Designing a minibinder against a DUF1223 domain-containing protein

Target sequence: MPVLVELFTSEGCSDCPPADVLLAKIDATQPISGAQAIVLSEHVTYWNHQGWSDPFSLDAMTERQEQYVQRFGLDSSYTPQMVVDGTEQFVGSNARSLVDAVEKQIKVPKKSVMIEHAQWENGAVQFSIHADAPAGTKLVAVLAANSTHSEVARGENAGRTLHHTAVVRVLKEFNVDVADGRALKLAAGPLAEKNQEKVPVRLVVFLADRKTGHVLGAAEQILQQ

Starting binder sequence: MKRVRFTQDEAYAFFLFLVDNYPFAGLPDHYEMELLPDGTYDVVIEDDLYEDFLRARREEARR

Folding the sequences together gives this model.
């Protein structure tokens, strides 16, 4: 049963490394029976003024978190924040909350979304999807670097080597009614830069309710560059 | 260090044991787990941690 697990994090946040480790262990070992945890690390920008500019941070991730903040009725964004299927949020290092949320979501009926014909093509990923999407649903497509590492020189985590898993580099939303069965393309952006370490790329797609942000179904595929 | 093979159910029980008894960030060097193609896990565990897990399993089995 696919369950989307999103971690909002920053290399400038001293509370975040334990959540980064938890996400990586869930991803690597898939220990929760009956679940396929589809994980994403989403680096926010609002720690960048605290002495270390997170090289993986994206304005789009800060904006996505703000949408969740509004939908959950929270007073403000924070890190580390974990969101499971867009339905529950909690402090991202809270492993019991993660287990409980995932165990809940494997019992919820899911809508089908399938990735077809995905391939890396010089600076872009081309693919199509087949989705069983109810009215009021959007399709979200993500390219993530399978793994990253950073030597942090300054700020709250100075002197640490940080490791991240499934780090979002590109996110694009589609109208699922138009996108279903059609050839889609995601420009790889930072993933295509010459001086980047060549790691596998994760294509993650999910169906989200436009009003609530609830994830109705998800799929992933790992592509070699 | 102990090297053991876990089923999926045993790996999940061990994961829950860690979640309930230890700060998760404080254990990255005390065990390693690798998911194998047959759905079992190759696990390397510090001796004291493994003994604590076995004790917790025995106590649950007595309920």

Every structure and outcome here comes from computational prediction, and none has been measured.

Problem 1. The starting design is the first incumbent, the design to beat. This step changes Y to T at position 12, in the binder's first helix, and Y to V at position 31, in its second strand. Y12 lies against target P31, I32 and S33 and hydrogen bonds to E103, while binder Y31 rests on target K25. What do the smaller side chains do?

Solution. They bring a predicted loss, and the incumbent stays. T12 hydrogen bonds to the backbone of target P31, a bond that binder Q8 gives up, but keeps none of the tyrosine's contacts. V31 holds no lasting contact with the target. Binder F15, L16 and L27 pick up target L22, R96 and K25, respectively, which apparently does not make up for the missing rings. Neither mutation can be blamed alone.

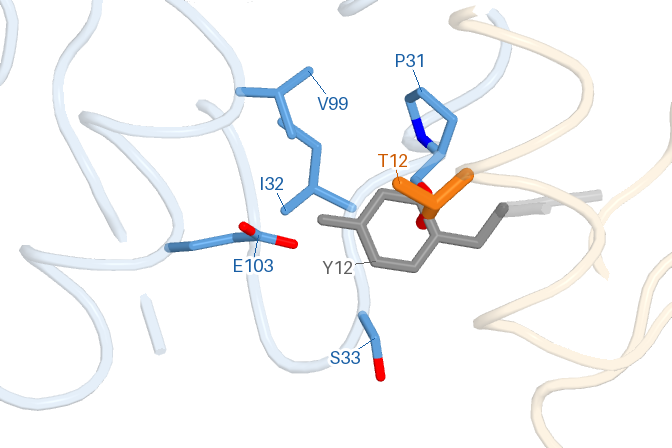
Y to T at position 12 is shown near target P31, I32, S33 and E103, with the old side chain gray, the new one orange and target residues blue. Throughout, dashed lines are the polar contacts of just the one model drawn; the discussion ignores those that don't recur across predictions.

Problem 2. Binder V19, in the first helix, sits against target A95 and R96. How does V to Q at position 19 fare?

Solution. The predicted loss is large, and the binder can no longer be placed on the target with confidence. Valine probably suits the close fit against alanine and the hydrocarbon part of arginine, where a longer, polar glutamine would be hard to accommodate. V19 stays.

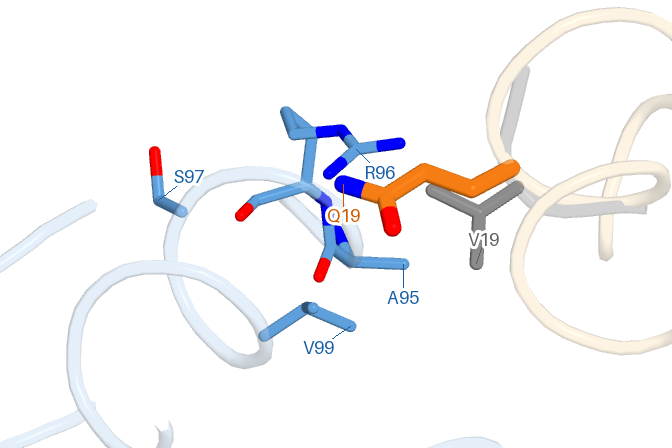
V to Q at position 19 is overlaid on the earlier design's pose, near target A95, R96 and V99.

Problem 3. Binder Y41, in the third strand, leans on target T29 and hydrogen bonds to the backbone of T29 and Q30. What follows from Y to A at position 41?

Solution. A large predicted loss follows, with no reliable binding arrangement, so Y41 is kept. Alanine has neither the reach nor the hydroxyl of tyrosine, which likely anchors the binder's sheet where the target helix turns into a loop.

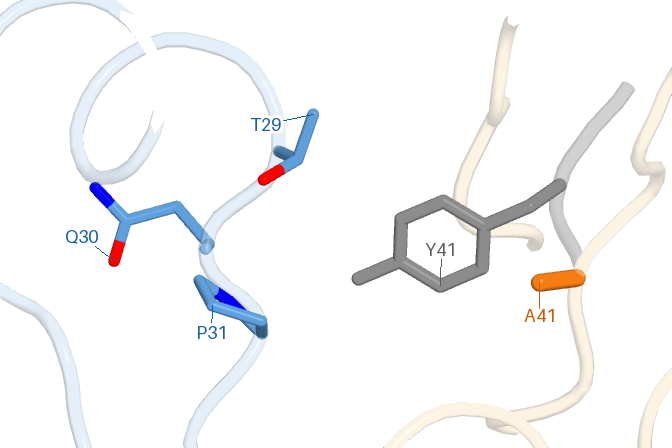
The close-up shows Y to A at position 41 with target T29, Q30 and P31.

Problem 4. Binder D20, in the first helix, forms a salt bridge with target R96. What is the effect of D to F at position 20?

Solution. This mutation is set aside as a large predicted loss that leaves the binder's placement uncertain. An aromatic ring can stack on arginine, but it cannot balance the charge, and this site appears to favor the charge pair.

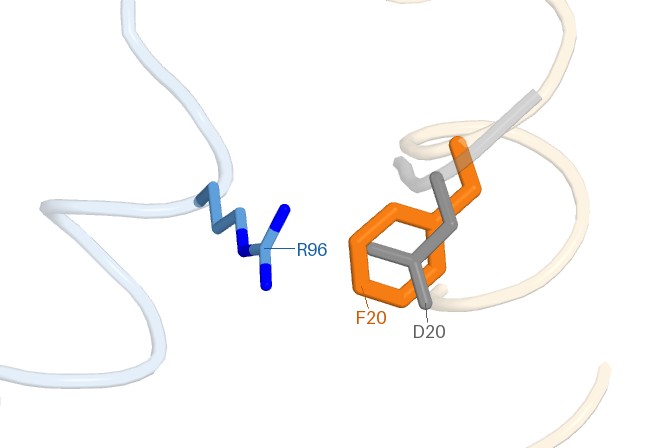
D to F at position 20 appears beside target R96.

Problem 5. Binder P23 lies in the loop between the first two helices and has no persistent target contact. What does P to D at position 23 do?

Solution. It gives a predicted gain and becomes part of the incumbent. D23 also stays clear of the target, and binder Y31 loses its contact with target K25, so the contacts do not explain the result. Aspartate often caps the start of a helix and might settle the binder's second helix, but that is conjecture.

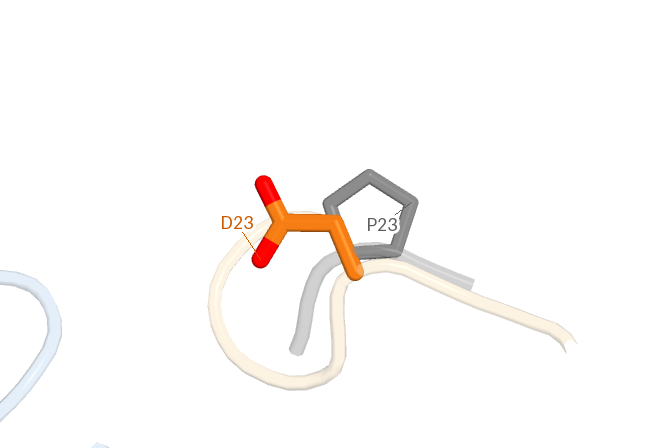
P to D at position 23 is shown, with no target residue near enough to draw.

Problem 6. Binder F15, in the first helix, nestles against target I26, P31 and V99. How does F to N at position 15 compare with the incumbent?

Solution. No trustworthy complex emerges, and the step is a large predicted loss. All of those target residues are nonpolar, so a small amide probably leaves space unfilled and finds little to hydrogen bond with. F15 remains.

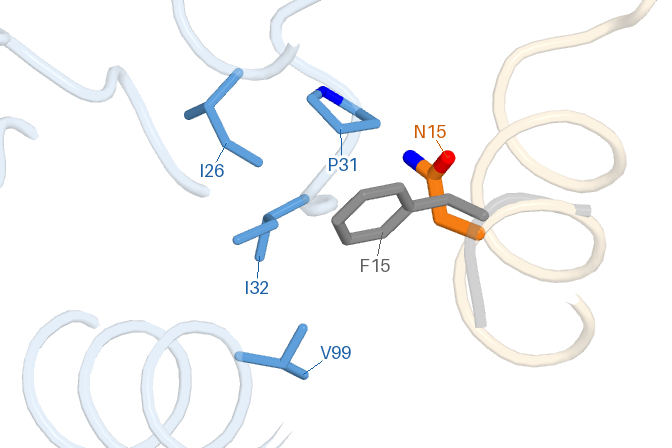
F to N at position 15 is superimposed on the earlier design's pose, among target I26, P31, I32 and V99.

Problem 7. The next step is F to I at position 15, again replacing the ring that meets target I26, P31 and V99. What happens with a nonpolar substitute?

Solution. The result is another large predicted loss, with the binding mode unresolved and the incumbent unchanged. Hydrophobicity alone seems insufficient: isoleucine is shorter, branches close to the backbone and lacks the ring's flat face.

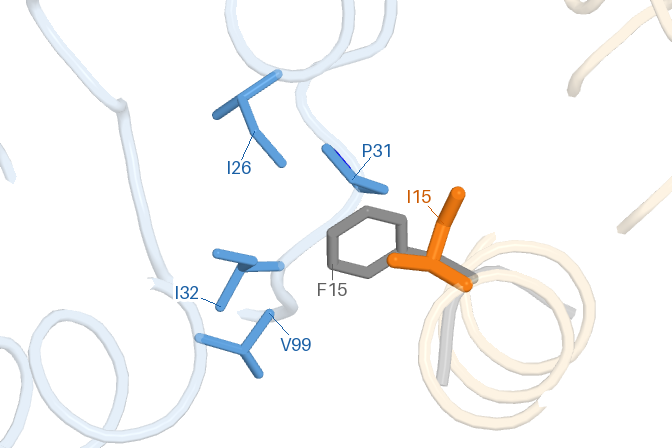
F to I at position 15 is drawn with target I26, P31, I32 and V99.

Problem 8. This step pairs Y to W at position 12 with F to E at position 15. In the first helix, Y12 covers the target's P31 to S33 loop and bonds to E103, and F15 meets target I26, P31 and V99. How does the pair fare?

Solution. The pair is dropped after a large predicted loss, with no dependable placement on the target. Putting a charge in the nonpolar site is a plausible cause, and tryptophan also removes the hydroxyl suited to E103. Their separate effects are unknown.

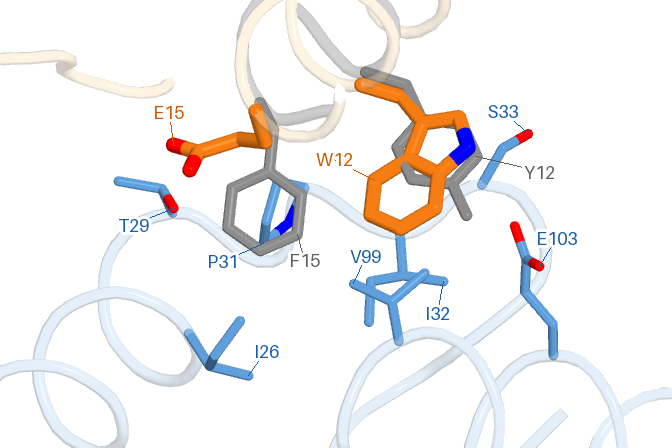
Y to W at position 12 and F to E at position 15 are laid onto the earlier design's pose, near target I26, P31, I32, S33, V99 and E103.

Problem 9. Binder L35, in the second strand, only grazes target A28, T29 and Q30. What comes of L to F at position 35?

Solution. The prediction is a loss, so leucine stays. F35 makes no sustained contact with the target, suggesting that the extra bulk finds nothing to fill at this edge.

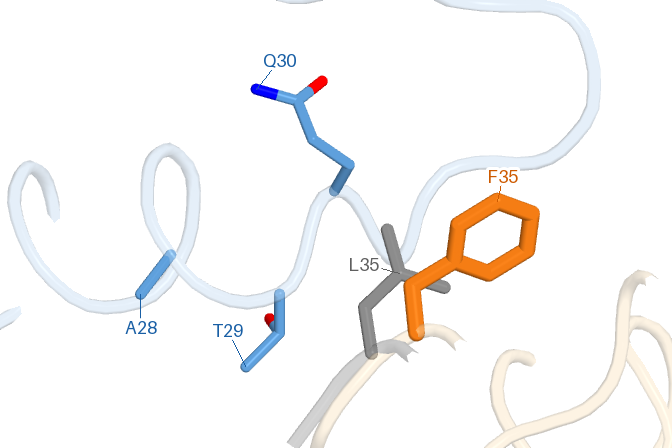
L to F at position 35 is shown near target A28, T29 and Q30.

Problem 10. The mutations are F to W at position 15 and Y to F at position 41. F15 meets target I26, P31 and V99, while Y41 touches target T29 and bonds to the backbone of T29 and Q30. What happens when both positions stay aromatic?

Solution. The predicted loss is large, the complex is too uncertain to interpret, and the incumbent holds. Tryptophan may be too big for its site, and phenylalanine lacks the hydroxyl for the backbone bonds. Either or both could be responsible.

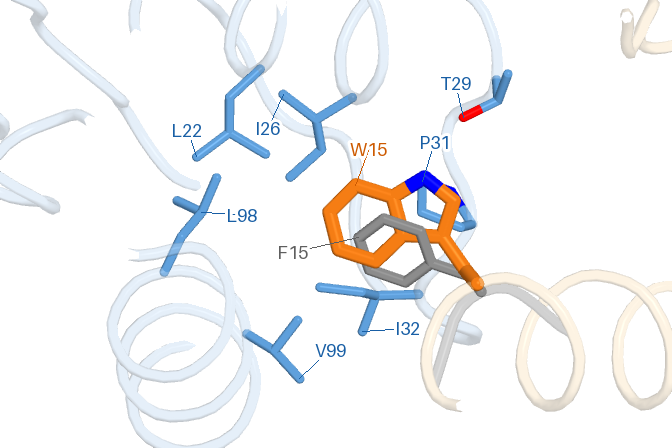
F to W at position 15 is shown with target residues including L22, I26, P31, I32 and V99.

Problem 11. Binder M33, in the second strand, just brushes target T29. What is the outcome of M to F at position 33?

Solution. It is a predicted loss, and M33 is retained. F33 does settle against target T29, so the contacts leave the result unexplained. A rigid ring may fit its surroundings less well than flexible methionine.

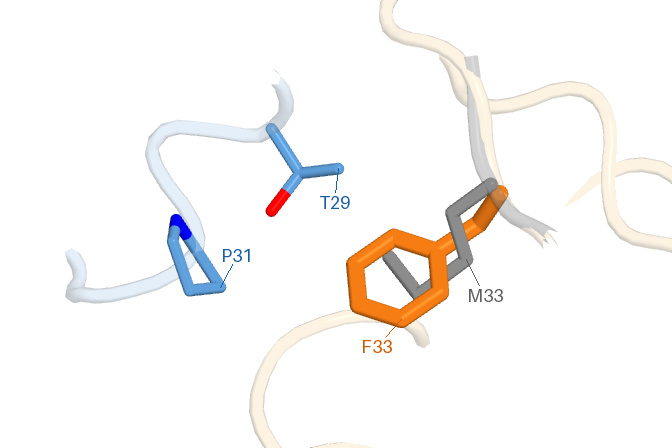
M to F at position 33 appears with target T29 and P31.

Problem 12. Binder P28, in the second helix, has no regular contact with the target. How does P to V at position 28 turn out?

Solution. A predicted gain carries this mutation into the incumbent, alongside D23. V28 now touches target V21, a natural nonpolar pairing that probably extends the interface. Replacing proline also restores a backbone amide hydrogen, which may help the helix.

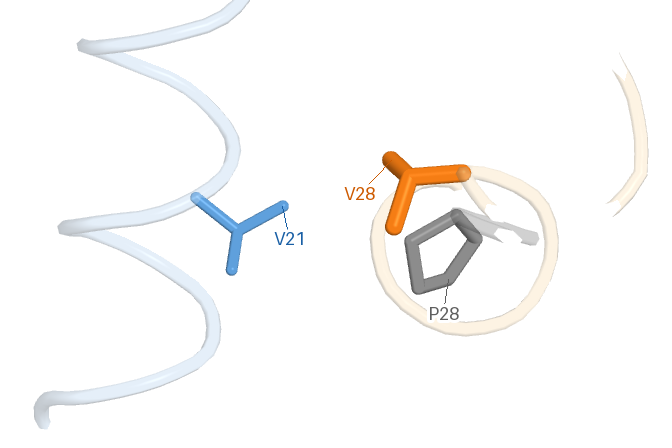
P to V at position 28 is shown next to target V21.

Problem 13. In the current incumbent, binder F15 contacts target I32 as well as I26, P31 and V99. What does F to L at position 15 do?

Solution. It produces a large predicted loss and is not kept. L15 still meets target I26, P31 and V99 but misses I32, and binder L16 comes away from V99. Leucine probably fills the site less fully than the ring, altering how the helix sits.

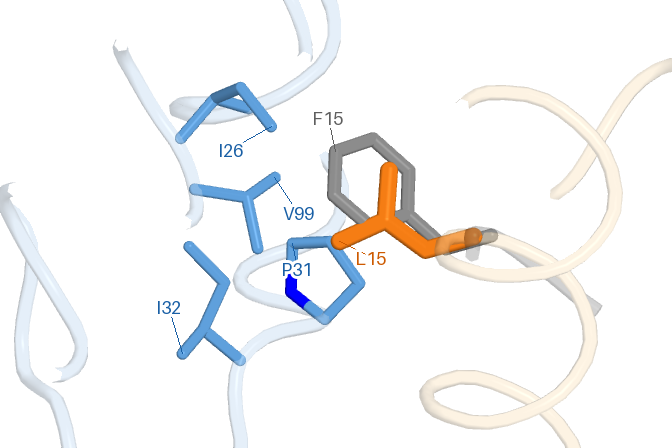
F to L at position 15 is drawn among target I26, P31, I32 and V99.

Problem 14. This step combines L to I at position 27, in the binder's second helix, with V to I at position 44, in its third strand. Neither old residue keeps a contact with the target. What is their effect?

Solution. Together they yield a predicted gain, and both join the incumbent. Neither isoleucine engages the target, but binder M33 now rests against target T29. A small adjustment within the binder may seat its sheet better, though the credit cannot be divided between the mutations.

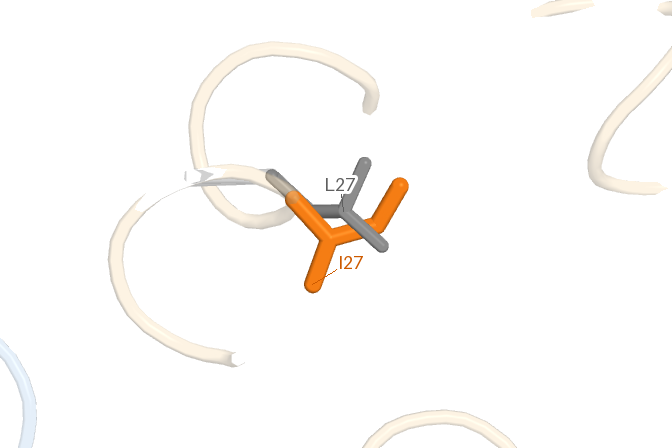
L to I at position 27 is shown, with no target residue close enough to include.

Problem 15. Binder Y41 still lies against target T29 and bonds to the backbone of T29 and Q30. How does Y to H at position 41 fare?

Solution. Tyrosine stays, as histidine brings a predicted loss. H41 keeps the bond to target T29 but loses the bond to Q30 and the snug fit against T29. Binder Q8 trades its bond to target P31 for contact with S33, and binder F24 gains P18 and V21, while binder F15 and L16 lose I32 and V99, respectively. The shorter ring seems to do only part of tyrosine's job, letting the binder shift.

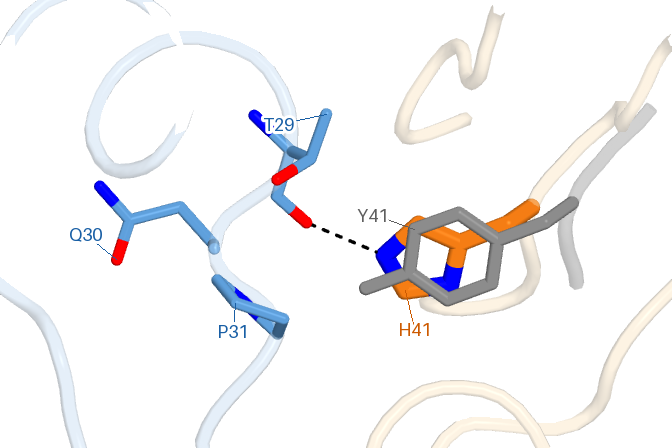
Y to H at position 41 is shown with target T29, Q30 and P31.

Problem 16. F to L at position 15 is now tried on the incumbent carrying I27 and I44, where F15 touches target I26, P31, I32 and V99. What happens in this background?

Solution. Once more the predicted loss is large, and F15 stays. This time L15 keeps all the ring's partners, so missing I32 cannot be the whole explanation for leucine's showing. Binder L16 again loses target V99, consistent with the helix needing phenylalanine's shape to sit well.

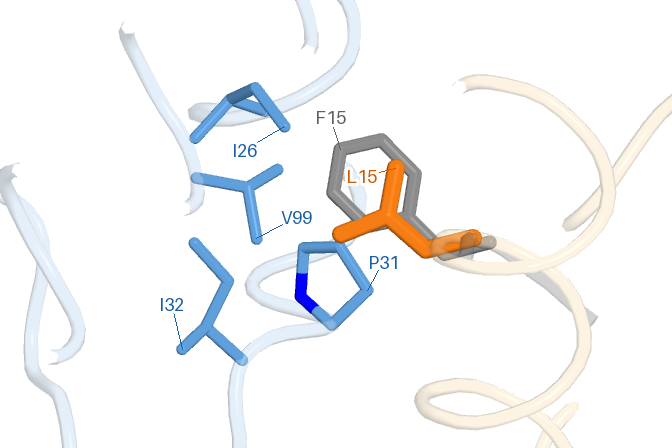
F to L at position 15 appears with target I26, P31, I32 and V99.

The best design overall is the incumbent from step 14. It carries P to D at position 23, L to I at position 27, P to V at position 28 and V to I at position 44. It shows a large predicted gain over the start, and its interface is modelled with confidence.

Final binder sequence: MKRVRFTQDEAYAFFLFLVDNYDFAGIVDHYEMELLPDGTYDVIIEDDLYEDFLRARREEARR

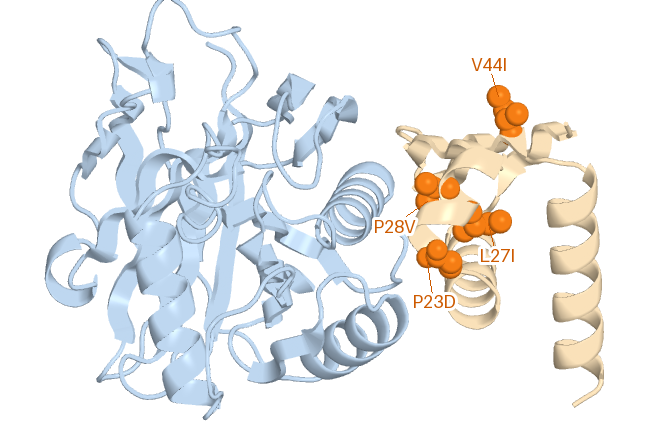
The whole final complex shows the target in pale blue and the binder in pale orange, with side chains that differ from the start as orange spheres.

For this target, the predictions favor a first helix with phenylalanine at position 15, against target I26, P31, I32 and V99. Every replacement tried there, alone or in a pair, gives a large predicted loss. They also favor compact, nonpolar V19 against target A95, R96 and V99, acidic D20 opposite target R96, and Y41 reaching the backbone of target T29 and Q30. Binder Y12 covers target I32 and S33 and bonds to E103, although it is never mutated alone.

Around these positions, binder Q8 bonds to the backbone of target P31, and L16 touches V99. In the second helix, F24 meets target L22, K25 and A95, A25 meets P18, and V28 meets V21 and K25. In the sheet, Y31 rests on target K25 and M33 on T29.

The predictions argue against a long polar residue at binder position 19, removing the charge at 20, shortening the side chain at 41, or placing phenylalanine at 33 or 35. They favor keeping the central contacts and refining their surroundings, with aspartate at 23 and valine at 28 in place of prolines, and isoleucines together at 27 and 44.